# Side-chain swaps in an antibody against a bacteriophage minor capsid protein

Target, a bacteriophage minor capsid protein from Weissella bombi: MTDKPSIALFPIPGGRTTVQYFNGTKEMDFAWQLMVQEESPQDTAAIMWAIYGALTDENLVLDSTDDSFEFNYMTPNQPELEGEKNNMTVWSLSGTANLTI

Starting antibody Fv, with heavy chain (HC) and light chain (LC) each numbered sequentially: VH: QVQLQQSRAELARPGASVKMSCKASGYTSTDSYVQWVKQRPGQALEWIGYIFPDFGTAKNNQKFKDKATLTADKSSSTAYMQLSSLTSDDSAVYYCARTDFEDEYWGQGTTLTVSS VL: DIVLTQSPAILSVTPGDSVSLSCRASQSIDGQLHWYQQRSHESPRLLITYADRRESGIPSRFSGNGSGTDFTLNINSVETEDFGMYFCQQWHALPLTFGGGTKLEIK

In silico complex, binder last:
């Protein structure tokens, strides 16, 4: 089945270096945007608010699978309704992830 | 391996419109977006905008808001750019690029010539 | 819009020389600068991201540095395949913008 995705995450502009340590390491805010789509407006909203709840959890931990970074904290903005596109309801959520690299 | 194939060169008259395509093959990821870039000979590259093909949403450079319209066809993995009200200033090579967290892939470019 | 000014416009060198290409931003872009190579009749190719991170498959003779407004691309021991145009791009704010480019040509 080649169904279209319900959820996707994208890199977007707007990141910045927040702390510079020794040569070769620094903390950076990486800007991201998450998109959710489903045919049901109620399902799309429910999915997005569940994701938002998970991203605002004070115990959130994200591990690097290749040790290229250490996750410090997440700063999500509030979810926004984008509207109807291609018979799908679309919601977006942007924010930053602070990583040591 | 991901490849981006752009549509053939276009020759157009002033005032016309053209629609270019950028088709991805060998790519199954949904976490990428398509950017469009203009390059006139001997001049800087100009960012036109990007589109999230599977979601149908786009961000356009304000400079191109009345010139370029970005669309996508989810079923064919093809992004489109339509240029309207053509003038000689629109003569350029137009590139598409598909970007995700790991990689960035570029099409071969589509040359547009607008002759009066 | 953020303006990126590249210098020199043209850099004529002999293979084996080492060179530095400058990109200066009209305002701080922190470290959100990327470098591209474009050989004659080819599409742009991403070399360096975030000022100093070399992309996969890019030879170690390429390196970048800088932060804030002043950025440099270094090419140690230029090879014949390195001749072409080099562009910087800022990823700090929309609209994304590119520098005017530096042409690296054989002397």
């Amino acid at each position: 089945m080649t169904d279209k995705p319900s959820i996707a995450l994208f890199p977007i502009p707007g990141g910045r270096t927040t702390v510079q340590y020794f040569n070769g390491t620094k903390e950076m805010d990486f800007a991201w945007q998450l998109m959710v789509q489903e045919e049901s407006p109620q399902d799309t909203a429910a999915i997005m608010w569940a994701i938002y709840g998970a991203l605002t959890d004070e115990n959130l931990v994200l591990d690097s699978t290749d040790d290229s970074f250490e996750f410090n904290y997440m700063t999500p903005n509030q979810p926004e309704l984008e509207g109807e596109k291609n018979n799908m309801t679309v919601w977006s959520l942007s924010g930053t992830a602070n990583l040591t690299i | 391996q991901v490849q981006l194939q752009q549509s053939r060169a276009e020759l157009a008259r002033p005032g016309a419109s053209v629609k270019m395509s950028c088709k991805a093959s060998g790519y199954t990821s949904t976490d990428s977006y398509v950017q469009w870039v203009k390059q006139r000979p001997g001049q800087a590259l100009e960012w036109i905008g990007y589109i999230f093909p599977d979601f149908g949403t786009a961000k356009n450079n304000q400079k191109f808001k009345d010139k370029a319209t970005l669309t996508a066809d989810k079923s064919s993995s093809t992004a489109y750019m339509q240029l309207s009200s053509l003038t000689s200033d629109d003569s350029a090579v137009y590139y598409c690029a598909r970007t995700d967290f790991e990689d960035e892939y570029w099409g071969q470019g589509t040359t547009l010539t607008v002759s009066s | 819009d953020i303006v990126l000014t590249q210098s020199p416009a043209i850099l004529s060198v002999t293979p084996g020389d080492s060179v530095s290409l400058s990109c200066r931003a009209s305002q701080s872009i922190d470290g959100q600068l990327h470098w591209y190579q474009q050989r004659s009749h080819e599409s742009p190719r991403l070399l360096i991201t975030y000022a100093d991170r070399r992309e996969s498959g890019i030879p170690s003779r390429f390196s970048g540095n800088g932060s804030g407004t002043d950025f440099t691309l270094n090419i140690n021991s230029v090879e014949t395949e390195d001749f072409g145009m080099y562009f910087c791009q800022q990823w700090h704010a929309l609209p994304l913008t590119f520098g005017g480019g530096t042409k690296l040509e054989i002397k």

All structures and outcomes below were computed, and none was confirmed by experiment.

## HC p.Asp31Leu + LC p.Asp30Gln + LC p.Trp91Ile

These swaps were expected to weaken binding. In the starting antibody, LC Trp91 in CDR-L3 lay against target Pro11, Ile12 and Pro13 and made a backbone hydrogen bond with Gly14. LC Asp30 rested on target Arg16, while HC Asp31 only grazed the target. The mutant could not be placed reliably, perhaps because isoleucine lacks the broad ring that suits prolines. The starting antibody remained the parent sequence.

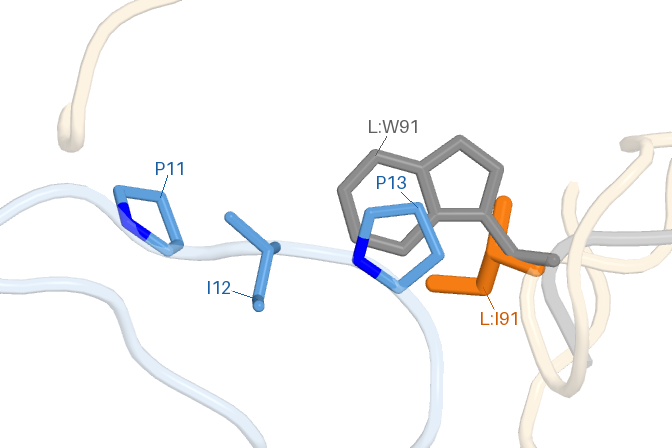
LC p.Trp91Ile beside target Pro11, Ile12 and Pro13, with the old side chain gray, the new one orange and target residues blue. These views use one predicted model apiece and draw its polar contacts as dashes; the text counts only contacts that most of the models share.

## HC p.Thr57Val + LC p.Gln32Tyr + LC p.His92Leu

This combination was predicted to help binding greatly. In CDR-L1, LC Gln32 had touched only target Gly15. Tyrosine spread across target Gly14, Gly15, Arg16 and Met28 and hydrogen-bonded to the backbone of Arg16 and Asp29. Glycines leave a loop's backbone exposed, which probably suited a flat ring with a polar tip.

HC Val57 kept target Met35 and exchanged Lys85 for Glu82, while LC Leu92 lost the backbone bond to target Gly14. Elsewhere, HC Tyr33 gained a bond to the backbone of target Pro11. No swap was tested alone, and all three entered the parent sequence.

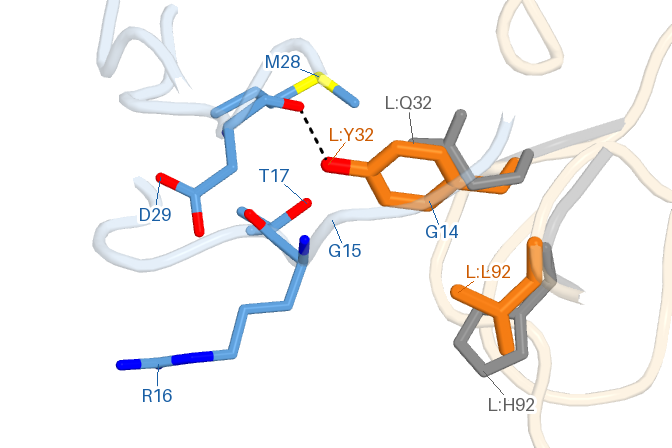
LC p.Gln32Tyr + LC p.His92Leu near target Gly14 to Thr17, Met28 and Asp29.

## HC p.Ala58Thr + HC p.Thr99Ile + HC p.Phe101Trp

These swaps rendered the binder more potent in the prediction. At HC position 101 in CDR-H3, tryptophan preserved the packing on target Leu9, Phe10 and Pro11 and added a hydrogen bond to the Leu9 backbone. Its ring NH, which phenylalanine lacks, offered a plausible explanation. HC position 58 still made no lasting contact, and position 99 still only brushed target Pro11. All three were carried forward.

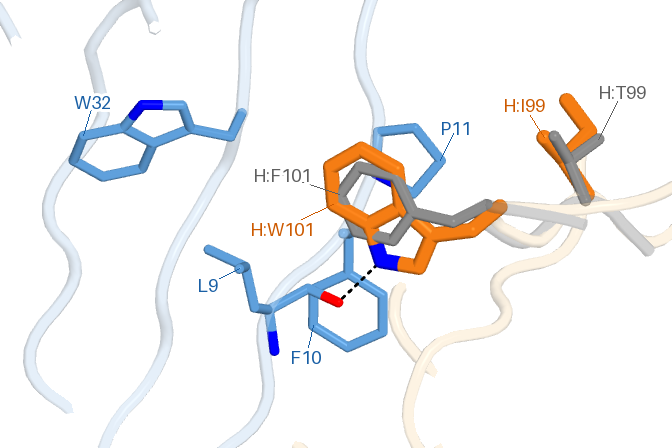
HC p.Phe101Trp + HC p.Thr99Ile near target Leu9, Phe10, Pro11 and Trp32.

## HC p.Asp31Tyr + HC p.Gly56Lys + LC p.Trp91Tyr

Against the parent sequence, this mutant was predicted to bind far more weakly. No dependable complex emerged. Tyrosine offered less ring surface than LC Trp91 had laid on target Ile12 and Pro13. The HC swaps also added bulk at the edge of the interface, including a lysine near the like-charged target Lys85. Any of these could have contributed, and none was kept.

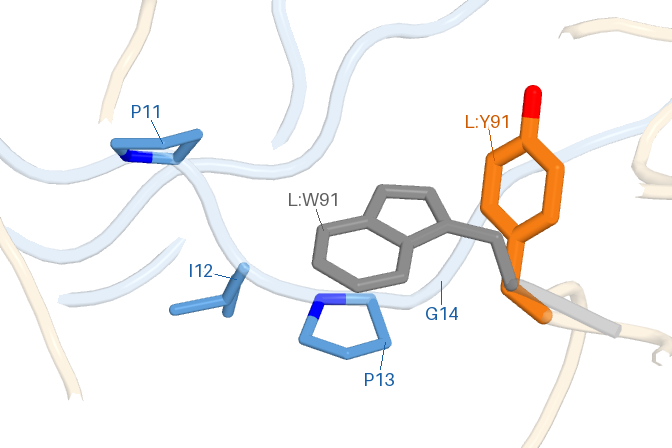
LC p.Trp91Tyr beside target Pro11 to Gly14.

## HC p.Phe55Arg + HC p.Val57Leu + LC p.Asp30Tyr + LC p.Leu96Ile

These swaps were expected to weaken binding sharply. HC Phe55 in CDR-H2 had occupied a largely nonpolar patch formed by target Pro5, Ala8, Phe10, Met35, Val36, Gln37 and Val90, where a charged arginine would probably be costly to bury. LC Asp30, by now hydrogen-bonded to target Thr17, was also replaced. The other swaps reshaped side chains touching target Met35 and Pro13. The mutant had no reliable placement and was discarded.

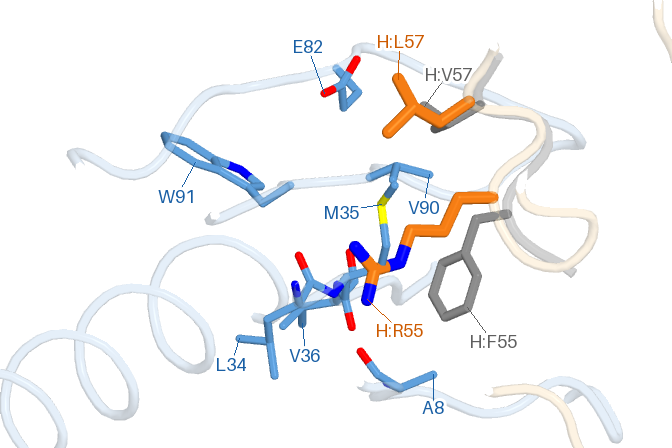
HC p.Phe55Arg + HC p.Val57Leu, laid onto the earlier design's pose, near target Ala8, Met35, Val36, Glu82 and Val90.

## HC p.Asp31Thr + HC p.Asp54Gly + LC p.Trp91Arg

This set was predicted to hurt binding badly. LC Arg91 kept the backbone bond to target Gly14 but lost the packing on Ile12 and Pro13. Likewise, HC Gly54 kept its backbone bond to target Gln37 but lost Pro5. HC Thr31 gained contact with target Leu9, while HC Tyr33 lost its hold on target Phe10 and Pro11. Backbone bonds apparently could not make up for lost packing, and the parent sequence stood.

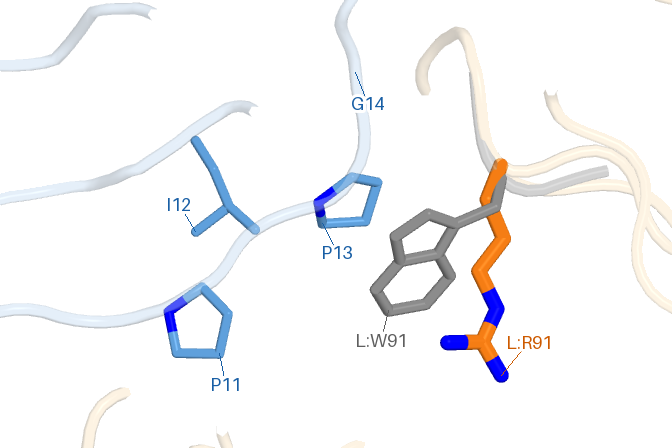
LC p.Trp91Arg beside target Pro11 to Gly14.

## HC p.Phe52Pro + HC p.Phe55Tyr + HC p.Val57Phe + HC p.Trp101Tyr

These swaps rendered the modelled binder far less potent. Three fell in CDR-H2, at positions that all touched target Met35. Proline removed a ring and may have distorted the loop, while the other two added size. HC Tyr101 also lacked the ring NH suited to the backbone of target Leu9. With no trustworthy complex, these effects could not be separated, and the mutant was dropped.

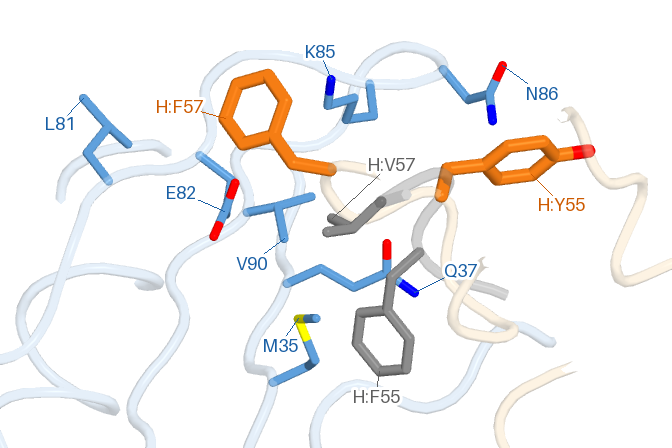
HC p.Phe55Tyr + HC p.Val57Phe, laid onto the earlier design's pose, near target Met35, Gln37, Glu82, Lys85 and Val90.

## HC p.Thr30Ser + HC p.Asp31Leu + HC p.Val57Trp + LC p.Asp30Tyr

Compared with the parent sequence, the mutant was predicted to bind much more weakly. It docked differently, and none of the four new residues held a lasting contact. Lost were HC Thr30 on target Pro5, HC Val57 on target Met35 and Glu82, and LC Asp30 on target Arg16 and Thr17. Tryptophan may have been too large for the original arrangement. The swaps were not retained.

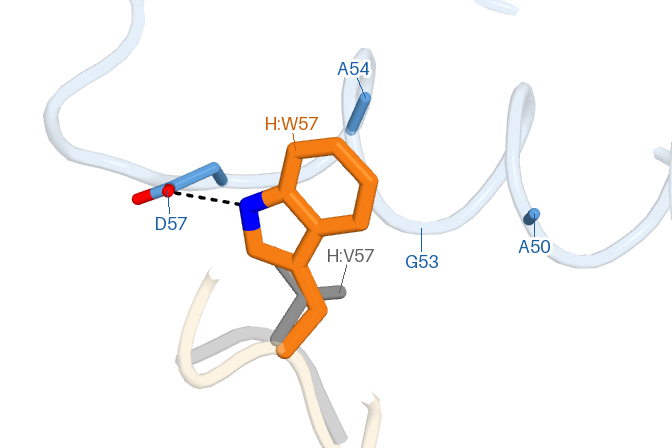
HC p.Val57Trp, with the old binder laid onto the new pose, near target Ala50, Gly53, Ala54 and Asp57.

## LC p.Asp52Ser + LC p.Glu55Gln + LC p.Trp91Asn + LC p.Leu92Tyr

These swaps were expected to weaken binding greatly. In CDR-L2, neutral serine abolished the salt bridge between LC Asp52 and target Lys26. The small LC Asn91 kept target Pro13 and the Gly14 bond but no longer reached Ile12. LC Tyr92 only skimmed the target's glycines, and LC position 55 remained out of contact. The lost charge pair and ring were the likeliest costs. The parent sequence was unchanged.

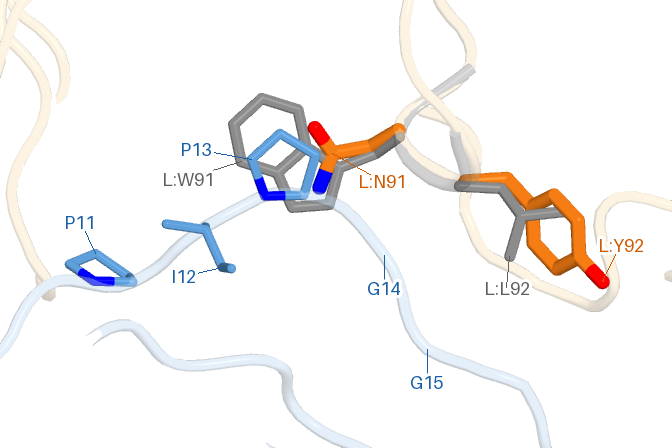
LC p.Trp91Asn + LC p.Leu92Tyr beside target Pro11 to Gly15.

## HC p.Asp31Asn + HC p.Tyr50Asp + HC p.Phe52Tyr + LC p.Leu92Val

This combination was predicted to help binding. Where aspartate had only grazed the target, HC Asn31 in CDR-H1 packed on target Leu9 and hydrogen-bonded to its backbone. An amide can both donate and accept hydrogen bonds, which may have suited this exposed strand.

HC Tyr52 kept target Phe10 and Met35 but released Gln33, which gained a bond from HC Lys59. HC Phe55 additionally reached target Ile7. HC Asp50 and LC Val92 made little or no contact, leaving their roles unexplained. All four joined the parent sequence.

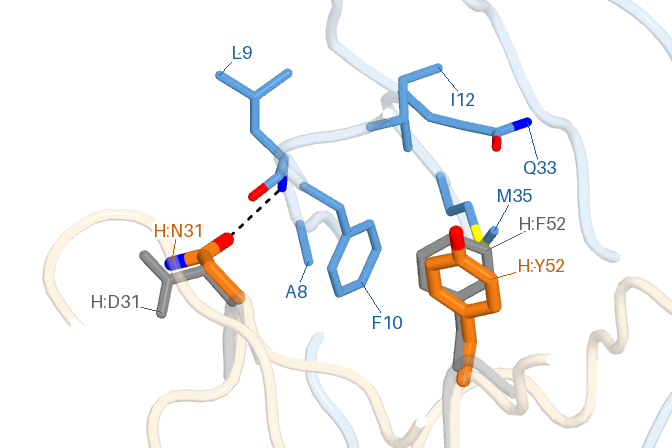
HC p.Phe52Tyr + HC p.Asp31Asn near target Ala8, Leu9, Phe10, Gln33 and Met35.

## HC p.Phe55Tyr + LC p.Ala93Ser + LC p.Leu96Ile

These swaps rendered the binder far less potent in the prediction. Although each looked conservative, no reliable complex formed. Tyrosine added a hydroxyl to the closely surrounded HC Phe55, perhaps with no room or partner for it. However, both LC swaps bordered target Pro13, and LC p.Leu96Ile had also appeared in an earlier unplaced mutant, so the cause remained open. None was kept.

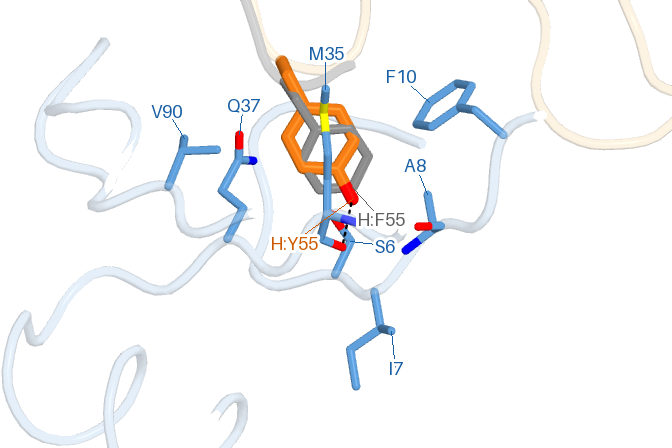
HC p.Phe55Tyr among target Ile7, Ala8, Phe10, Met35, Gln37 and Val90.

## HC p.Trp101Phe + LC p.Tyr32Asn + LC p.Val92Asp

Against the parent sequence, this mutant was predicted to bind more weakly. HC Phe101 lost the bond to target Leu9 and a contact with target Trp32. LC Asn32 reached only the target's two loop glycines, giving up Arg16, Met28 and Asp29. LC Asp92 gained a salt bridge to target Arg16 and a backbone bond to Gly14, but these apparently did not offset the two smaller side chains. The mutant was set aside.

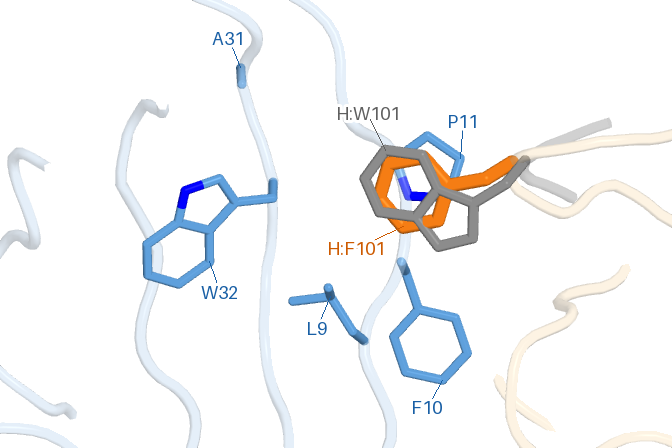
HC p.Trp101Phe near target Leu9, Phe10, Pro11 and Trp32.

## HC p.Trp101Phe + LC p.Tyr32Gln + LC p.Val92Tyr

These swaps were expected to weaken binding severely. HC Phe101 again lost the bond to target Leu9, and LC Gln32 touched only target Gly15. LC Tyr92 made the backbone bond to target Gly14 but could form no salt bridge. That difference, with the sparser contact at LC position 32, may explain the larger setback. The parent sequence stood.

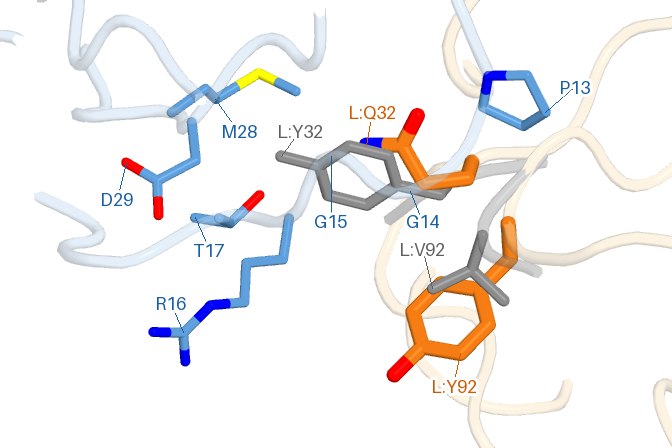
LC p.Tyr32Gln + LC p.Val92Tyr near target Pro13 to Thr17, Met28 and Asp29.

## HC p.Thr30His + HC p.Trp101Asp + LC p.Asp30Tyr + LC p.Tyr50Phe

This set was predicted to hurt binding greatly. Aspartate replaced HC Trp101 with a small charged group, probably a poor match for the nonpolar target Leu9, Phe10 and Pro11. The other swaps altered residues resting on target Pro5 (HC Thr30), Arg16 and Thr17 (LC Asp30), and Met28 and Phe30 (LC Tyr50). The mutant could not be docked with confidence and was discarded.

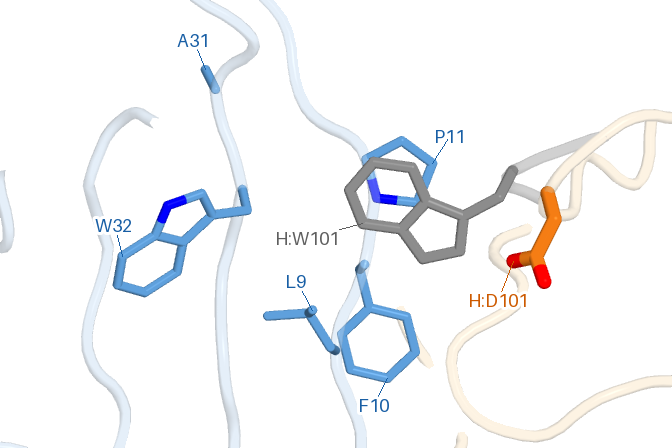
HC p.Trp101Asp, laid onto the earlier design's pose, near target Leu9, Phe10, Pro11 and Trp32.

## HC p.Ser32Tyr + HC p.Asp100Phe + LC p.Trp91Met

These swaps rendered the modelled binder much less potent. LC Trp91 had by now added a hydrogen bond to the backbone of target Ile12, and methionine offered neither its ring nor its NH. The HC swaps put large rings where smaller residues had skimmed target Phe10 and Pro11, possibly causing crowding. No dependable placement was found, and nothing was carried forward.

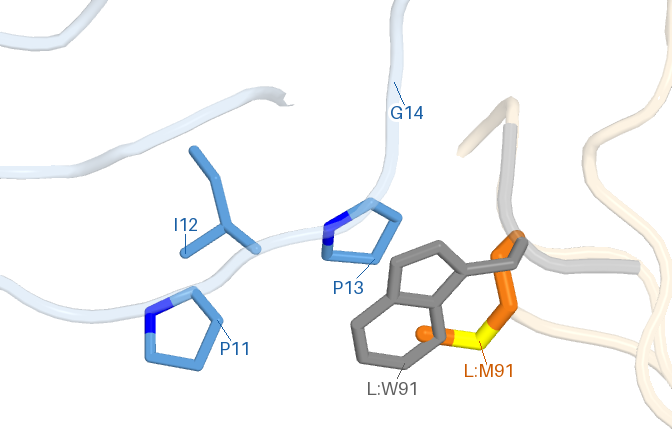
LC p.Trp91Met, laid onto the earlier design's pose, beside target Pro11 to Gly14.

## HC p.Asn31Asp + HC p.Trp101Phe + LC p.Val92Asp

Compared with the parent sequence, the mutant was predicted to bind more weakly. HC Asp31 still bonded to the backbone of target Leu9, so that bond did not require asparagine, but its packing shifted to Ala8. LC Asp92 formed no salt bridge this time. HC Phe101 again lost the bond to target Leu9 and the contact with Trp32, the likeliest cost with LC Tyr32 intact. The swaps were dropped.

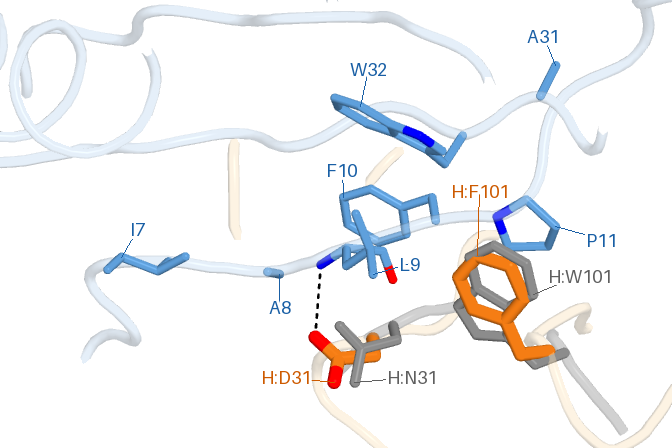
HC p.Trp101Phe + HC p.Asn31Asp near target Ile7 to Pro11 and Trp32.

## HC p.Ser32Gln + HC p.Tyr33Leu + HC p.Gly56Thr

These swaps were expected to weaken binding. HC Tyr33 had packed on target Phe10 and Pro11 and bonded to the Pro11 backbone, whereas leucine, shorter and without a hydroxyl, only grazed them. HC Gln32 added no firm contact. HC Thr56 gained a hydrogen bond to target Asn86, apparently too little to compensate. The parent sequence was retained.

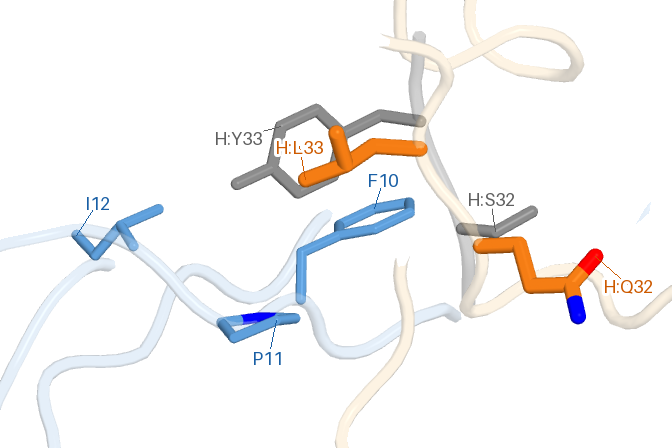
HC p.Tyr33Leu + HC p.Ser32Gln beside target Phe10, Pro11 and Ile12.

## HC p.Gly56Ser + LC p.Asp30Ala + LC p.Tyr32Gly

This combination was predicted to hurt binding. Glycine removed nearly all the contacts of LC Tyr32. LC Ala30 kept target Arg16 and a backbone bond to Thr17 but lost the side-chain bonding. HC Ser56 gained target Lys85 and Asn86, while two other HC residues lost target Pro5. The losses probably outweighed that peripheral gain, and the mutant was not kept.

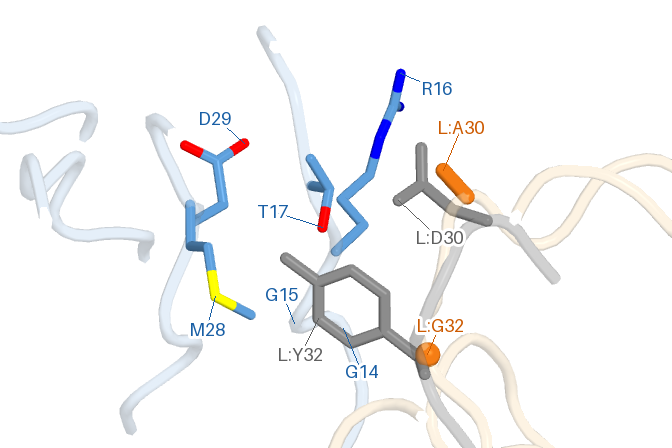
LC p.Tyr32Gly + LC p.Asp30Ala near target Gly14 to Thr17, Met28 and Asp29.

## What the target asked of a binder

The best design was the parent sequence established by HC p.Asp31Asn + HC p.Tyr50Asp + HC p.Phe52Tyr + LC p.Leu92Val. It had a confidently modelled interface and was predicted to bind far better than the starting antibody.

Final sequence: VH: QVQLQQSRAELARPGASVKMSCKASGYTSTNSYVQWVKQRPGQALEWIGDIYPDFGVTKNNQKFKDKATLTADKSSSTAYMQLSSLTSDDSAVYYCARIDWEDEYWGQGTTLTVSS VL: DIVLTQSPAILSVTPGDSVSLSCRASQSIDGYLHWYQQRSHESPRLLITYADRRESGIPSRFSGNGSGTDFTLNINSVETEDFGMYFCQQWVALPLTFGGGTKLEIK

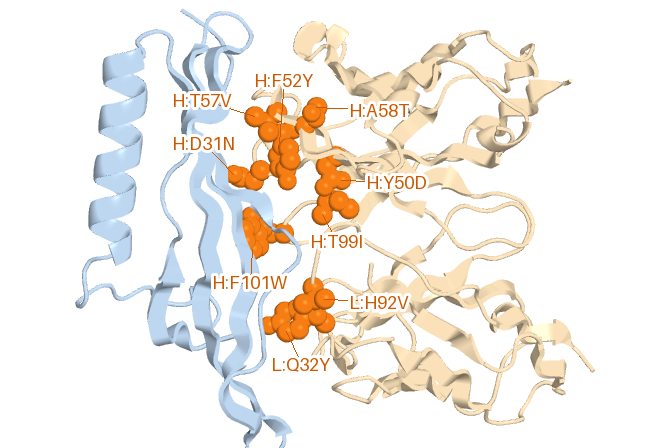
The whole final complex, with the target pale blue, the binder pale orange and side chains that differ from the start as orange spheres.

The predictions favored aromatic side chains that both covered the target from Leu9 to Arg16 and hydrogen-bonded to its backbone: HC Trp101, HC Tyr33, LC Trp91 and LC Tyr32. They also favored a plain phenyl ring at HC position 55, in the nonpolar patch around target Ala8, Phe10 and Met35. Every mutant that replaced one of these five residues fared worse, although always alongside other swaps.

Around that core, the favored design had HC Tyr52 and the compact HC Val57 on target Met35, HC Asn31 on target Leu9, and LC Leu96 on target Pro13. Aspartates at LC positions 30 and 52 supplied hydrogen bonds to target Thr17 and a salt bridge to target Lys26.

The predictions argued against shrinking the central rings, putting charge or a hydroxyl at HC position 55, enlarging HC position 57, or trading broad packing for an extra polar contact at the rim.